Nanobody variants against an Actinophytocola anti-sigma factor antagonist

The target was an anti-sigma factor antagonist from Actinophytocola, or possibly one domain of it. The site comprised a strand, a helix and nearby loops. All structures and outcomes were computational, with effects on binding predicted by an interface score rather than measured by experiment.

Target sequence: MSSEAFQEDSPGPRGFSVDVEDHGETVVLNVVGEVDLVTAPVLEESITTVLARNPEMVVVDLTEVGFLASVGMSVLIGCNEQAGDDTRFRLVASGASTFRPMELTGVADVIQIFPTREQAMTED

Starting nanobody: QVQLVESGGGLVQAGGSLRLSCAASGYTIDDYSFGWFRQAPGKEREGVAAMLAKGDKTLYADSVKGRFTISRDKGKNTVYLQMDSLKPEDTATYYCAAFPPGSSATVTQQWGQGTQVTVSS

The predicted pose of the binder on its target:
């Protein structure tokens, strides 16, 4: 008997979440949901907490992000500036919900963006 | 695990006011950030207000700025949304959301079943 057998109605779309994954000298933040007015500051706090550990690299994986508002892009730019020369700051994004807005606004010109996590973690 | 229960919705005439409550249970929420979202039938969910634990900063969507006020009562473990000068466009199901501190290895949004607000013109 599975848990879905007891639901009268499924929950709505997946809520926002950030999962911090330690990969040795790299920290990956797996972001799910929508990055908007309410969630962008939460994302910012997660990233800045990780940056305070001074890892060699931070990868923000936006693959499961369904919407990225301008406030979210501003957070990413600010976090990239905080990383500076001390920490490599990279994004994983593709498609219309995340990469396209970042390309159109010029974020892709200032932050390295990769289509897959594997590329983000292995490229020099 | 934080459990959230929204209340205070109802039917109100345009120009009226409502105060939504979001009661938290399970443990103390002093370090949590909170937000209110709303969703009307057939529309995207939108964030309307947030209260960040750090600095007690508040944020509002442009569509509600000056009319809505988010607040918290730590003694009652409750977050509020005061909604004034209500418009028919504010008609939606309103959801409270809670977010653990960003130092957590996992931050997962929690919300309840929501409370209906209907503004008649």
């Amino acid at each position: 008997m599975s848990s879905e057998a007891f639901q009268e109605d499924s929950p709505g779309p997946r809520g926002f979440s950030v999962d911090v994954e330690d990969h040795g000298e790299t920290v990956v933040l797996n972001v799910v949901g929508e990055v908007d007015l309410v969630t962008a500051p939460v994302l910012e706090e997660s990233i800045t907490t990780v940056l305070a550990r001074n890892p060699e690299m931070v990868v923000v994986d936006l693959t499961e992000v369904g919407f990225l508002a301008s406030v979210g892009m501003s957070v990413l730019i600010g976090c990239n500036e905080q990383a500076g020369d001390d920490t490599r700051f990279r994004l994983v994004a593709s498609g219309a919900s995340t990469f396209r807005p970042m390309e159109l606004t010029g974020v892709a010109d200032v932050i390295q963006i990769f289509p897959t996590r594997e590329q983000a973690m292995t490229e020099d | 695990q934080v459990q959230l229960v929204e209340s205070g919705g109802g039917l109100v005439q345009a120009g009226g006011s409502l105060r939504l409550s979001c009661a938290a249970s399970g443990y103390t929420i002093d370090d949590y950030s909170f937000g209110w979202f709303r969703q009307a039938p057939g529309k995207e969910r939108e964030g309307v207000a947030a209260m960040l634990a750090k600095g007690d900063k508040t944020l509002y969507a442009d569509s509600v700025k000056g009319r809505f006020t988010i607040s918290r009562d730590k003694g009652k473990n409750t977050v509020y949304l005061q909604m004034d000068s209500l418009k028919p466009e504010d008609t939606a199901t309103y959801y409270c959301a809670a977010f653990p501190p960003g130092s957590s290895a996992t931050v997962t949004q929690q919300w309840g079943q929501g409370t209906q607000v209907t503004v008649s013109s």

Residues were numbered sequentially along each chain, not by an antibody scheme. Initially, the binder's CDR3 paired with the target strand from F16 to V20, while binder F99 lay against target F16, V38, T39 and V42. Each mutant was made from the template, meaning the best design so far, and compared with it.

The first mutant, A53R/P101T/A105G/T106R, was favored by the calculation and became the template. Binder R53 in CDR2 formed a salt bridge with target E45, where alanine had made no stable contact. In CDR3, R106 replaced threonine's hydrogen bond to target D19 with packing and a salt bridge. These charge pairs probably outweighed the loss of A105's backbone hydrogen bond to target V20 and P101's faint contact with target E45.

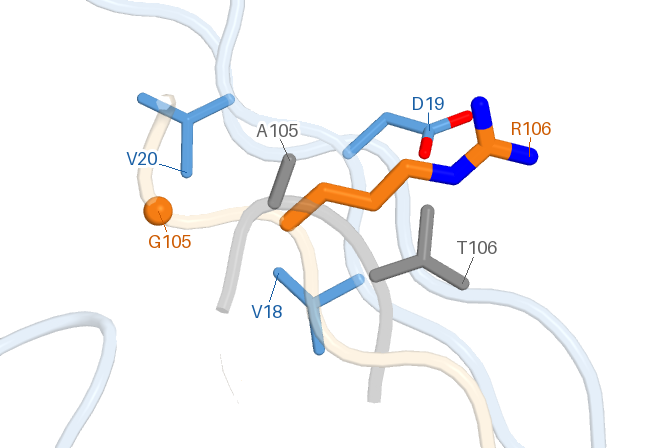
T106R and A105G beside target V18, D19 and V20, with old side chains gray, new ones orange and target residues blue. These views use one predicted model apiece and draw its polar contacts as dashes; the text counts only contacts that most of the models share.

With A50V and S104F, predicted affinity was far lower. In the template, A50 in CDR2 rested on target V38, and S104 in CDR3 grazed target V20. The mutant could not be placed reliably, so crowding by either larger side chain remained conjecture.

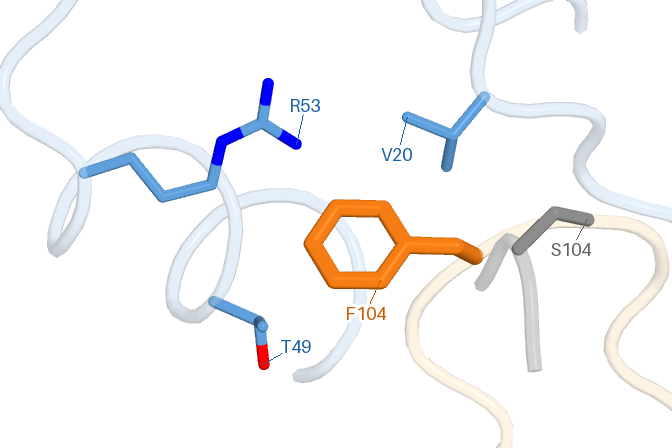
S104F with target V20, T49 and R53.

S33T/L52V/K54G was superior by the score and was carried forward. In CDR1, serine had only brushed target V42 and E45, whereas T33 packed against V42, plausibly through its added methyl group. In CDR2, the smaller V52 kept leucine's contact with target P41, and G54 gave up only a marginal contact with target E45.

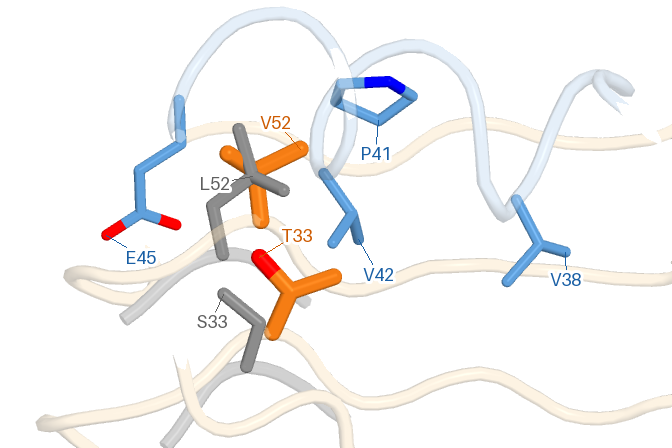
S33T and L52V with target V38, P41, V42 and E45.

The CDR3 swaps S103Q and V107Y were strongly disfavored by the calculation. Binder V107 had contacted target F16, V18 and V42 and shared a backbone hydrogen bond with V18. Tyrosine lost that bond and the F16 contact, suggesting that its ring disturbed the strand pairing. Binder Q103 lost serine's slight contact with target T49, although binder R106 gained a hydrogen bond to target S17.

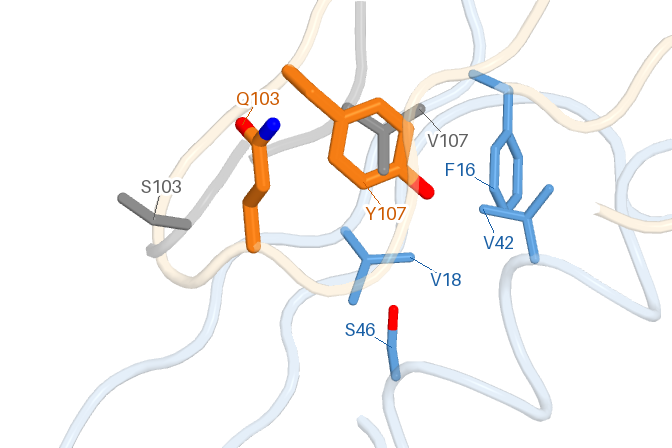
V107Y and S103Q with target F16, V18, V42 and S46, the old binder superimposed on the new pose.

G54T together with F99L gave a much lower predicted affinity. Binder L99 still reached target F16, T39 and V42 but no longer V38, while binder position 54 stayed out of contact. The pose moved, and binder Q109 left target G15. The broad aromatic ring may have seated the binder in a way leucine could not.

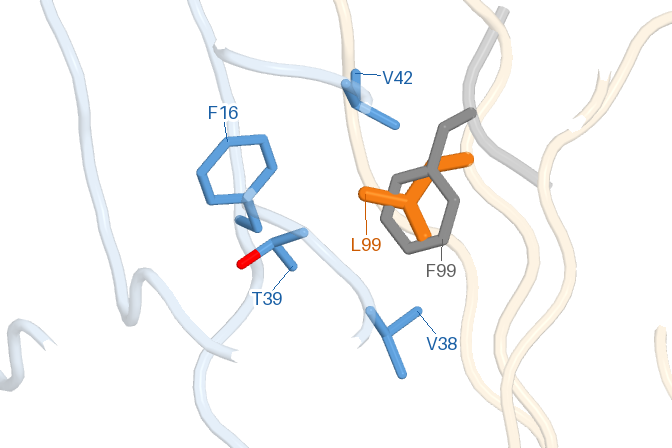
F99L with target F16, V38, T39 and V42.

The mutant A50H/F99V/G105S/V107T was markedly inferior by the score. Binder H50 exchanged alanine's contact with target V38 for L37 and P41, and binder V99 retained only target V38 and V42. The backbone hydrogen bond of binder position 107 moved from target V18 to F16, and that of position 105 from target S46 to V18. CDR3 thus appeared to slip along the strand as the pose changed, though no single swap could be blamed.

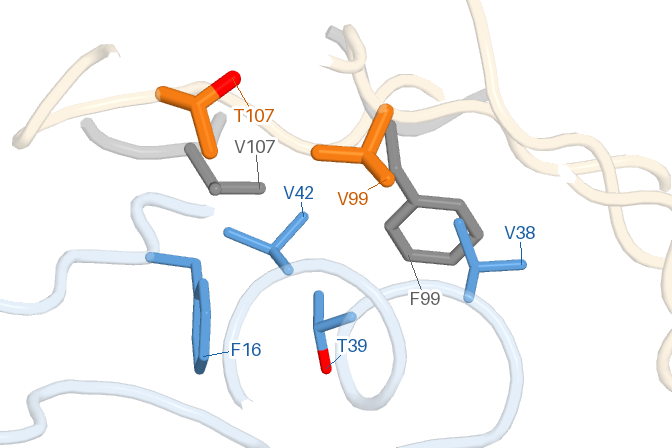
V107T and F99V with target F16, V38, T39 and V42, the old binder superimposed on the new pose.

Y32N in CDR1 and D56G in CDR2 raised predicted affinity, and both entered the template. Neither position had a lasting contact with the target before or after, so the contacts did not explain the gain.

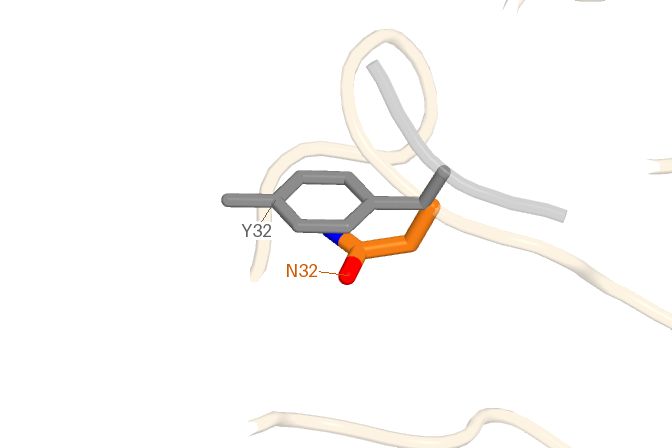
Y32N, with no target residue near enough to draw.

Combining A50G with G105R was heavily disfavored by the calculation. Without its methyl group, binder position 50 scarcely reached target V38. Binder R105 made a backbone hydrogen bond with target V20, which glycine had only skimmed, but neighboring R106 stopped packing against target D19. Either packing loss could have contributed.

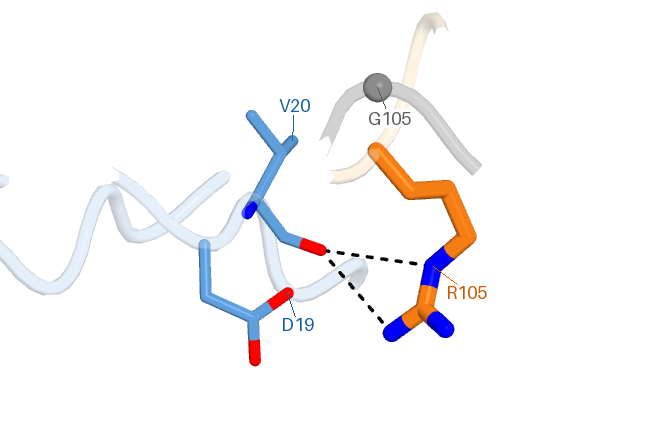
G105R with target D19 and V20.

For G35R/R53S, predicted affinity fell steeply, and no dependable binding mode emerged. Binder G35 in CDR1 had just touched target V38, so arginine probably introduced bulk and charge beside a nonpolar surface. R53S also removed the side chain that paired with target E45.

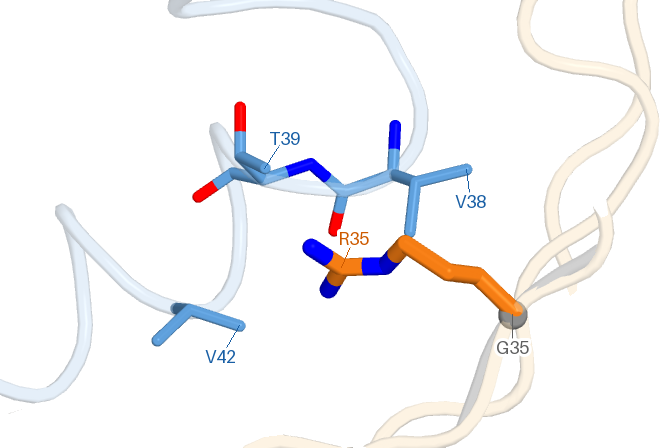
G35R with target V38, T39 and V42, the mutant superimposed on the earlier design's pose.

R53K with S104N was about level by the score, and the template was retained. Binder K53 preserved both the packing and the salt bridge with target E45, suggesting that either basic residue could serve. Binder N104, like serine, only grazed target V20.

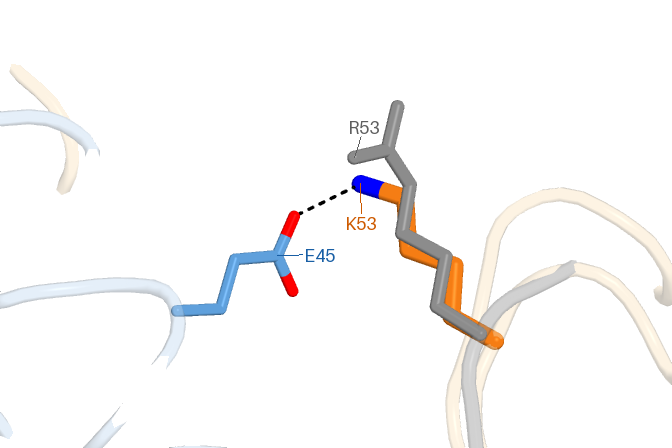
R53K with target E45.

T33S/L59M/S104Y/V107L proved far inferior by the score. The return to serine at binder position 33 weakened the contact with target V42. Binder M59 in CDR2 still met target L37 and P41, and binder Y104 traded a faint contact with target V20 for one with D19. Binder L107 kept the backbone bond to target V18 and lay against F16 and V42. The missing threonine methyl may have mattered, but the contacts hardly accounted for so large a drop.

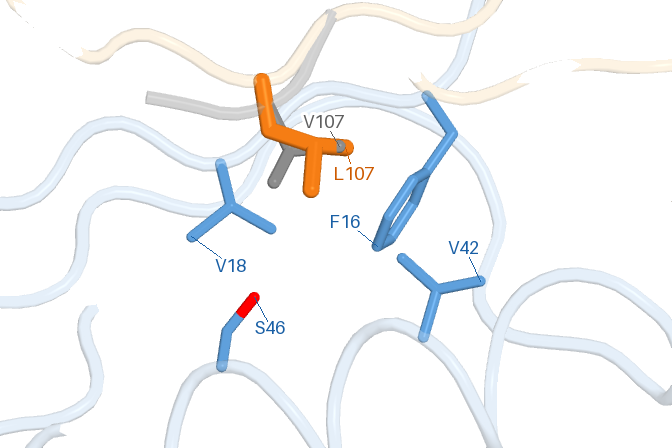
V107L with target F16, V18, V42 and S46.

The swaps V52N, L59A, G105A and R106L were sharply disfavored by the calculation, which yielded no trustworthy pose. Binder V52 and L59 had covered target P41, with L59 also reaching target L37, while binder G105 had made only light contacts. A likely cause was the loss of this nonpolar cover, of the salt bridge from binder R106 to target D19, or of both.

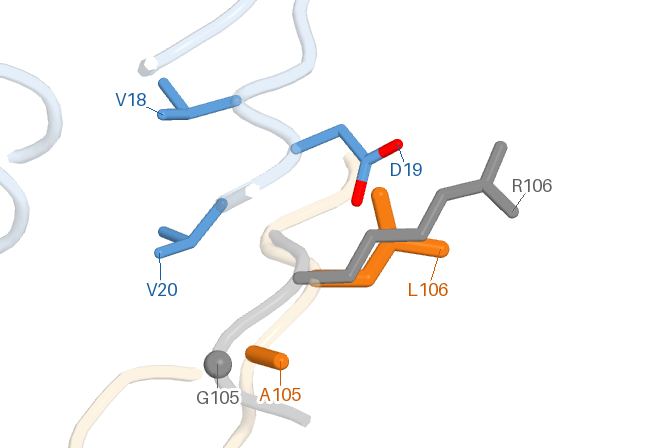
R106L and G105A with target V18, D19 and V20.

K57R/P100I had higher predicted affinity and replaced the template. In CDR2, R57 formed a salt bridge with target E44 that lysine had not sustained, perhaps owing to arginine's longer reach. Binder position 100 remained out of contact, but neighboring T101 gained a hydrogen bond to target E45, and the G105 backbone gained one to target S46. These gains apparently outweighed the losses, which included a salt bridge from binder R45 to target E34 and a backbone bond from binder Q109 to target F16.

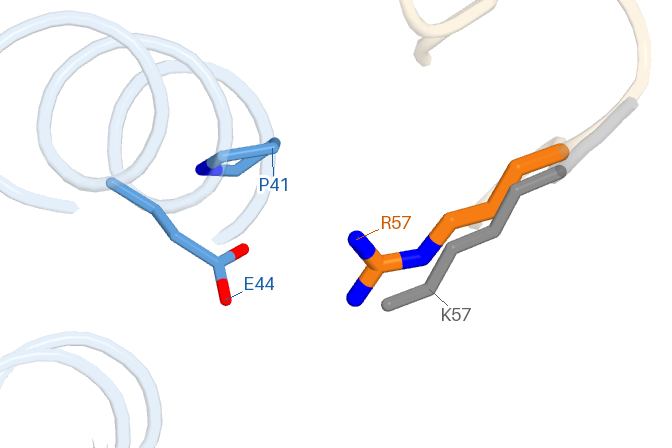
K57R with target P41 and E44.

R53Y/R57H/L59M/V107I was much inferior by the score. Binder Y53 still leaned on target E45 but could not pair with its charge, and binder H57 lost target E44. Binder I107 kept the backbone bond to target V18 but packed only against V42, while binder M59 added target L37 to its P41 contact. Losing the salt bridges to the helix was a plausible cause, possibly compounded by poorer strand packing.

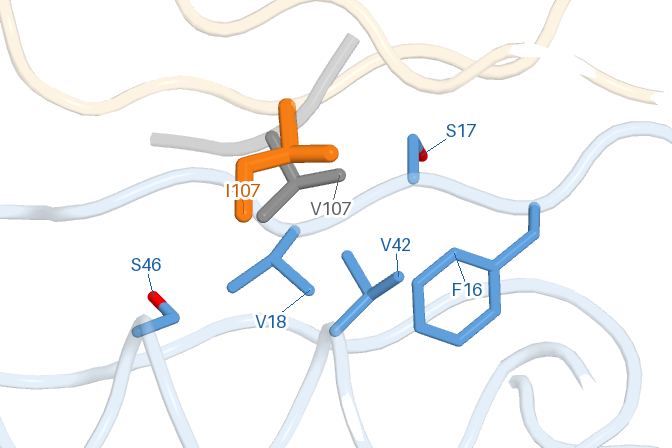
V107I with target F16, S17, V18, V42 and S46.

When V52I accompanied F99L, predicted affinity was far lower. Both positions kept their target partners, yet the pose shifted, separating binder R57 from target E44 and binder T101 from target E45. Altered shape in the nonpolar core may therefore have displaced the polar contacts around it.

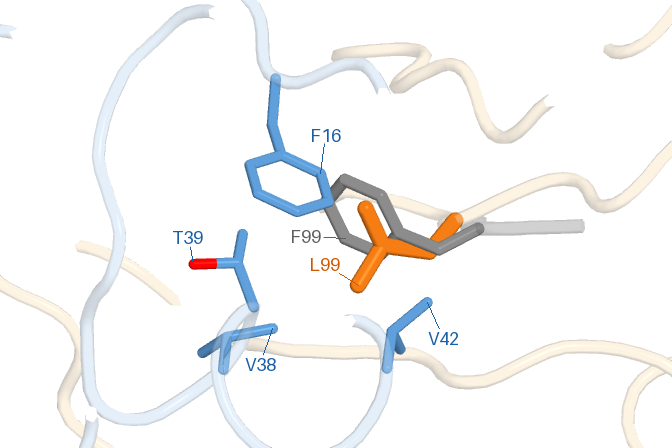
F99L among target F16, V38, T39 and V42.

The best design overall was the K57R/P100I mutant, which also inherited Y32N, S33T, L52V, A53R, K54G, D56G, P101T, A105G and T106R. Its predicted affinity was far higher than that of the starting nanobody, and its interface was modelled with confidence.

Final sequence: QVQLVESGGGLVQAGGSLRLSCAASGYTIDDNTFGWFRQAPGKEREGVAAMVRGGGRTLYADSVKGRFTISRDKGKNTVYLQMDSLKPEDTATYYCAAFITGSSGRVTQQWGQGTQVTVSS

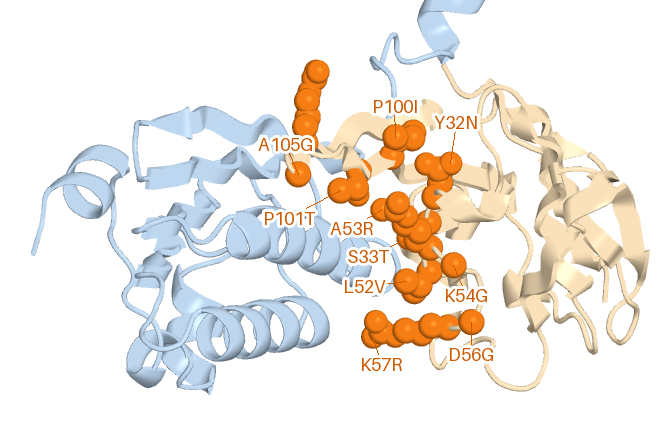
The whole final complex, with the target pale blue, the binder pale orange and side chains that differ from the start as orange spheres.

Taken together, the predictions favored a closely fitted nonpolar core bordered by positive charges, although no swap was tested alone. In the core, binder F99 spanned target F16, V38, T39 and V42, supported by binder A50 and F37 on target V38, binder T33 on target V42, and binder V52 and L59 on target P41. The compact binder V107 paired with the target strand at V18. At the border, the calculation favored arginine or lysine at binder position 53 for target E45, arginine at 57 for target E44, and arginine at 106 for target D19. It disfavored every mutant that removed these charges or replaced binder A50, F99 or V107, even with a similar side chain.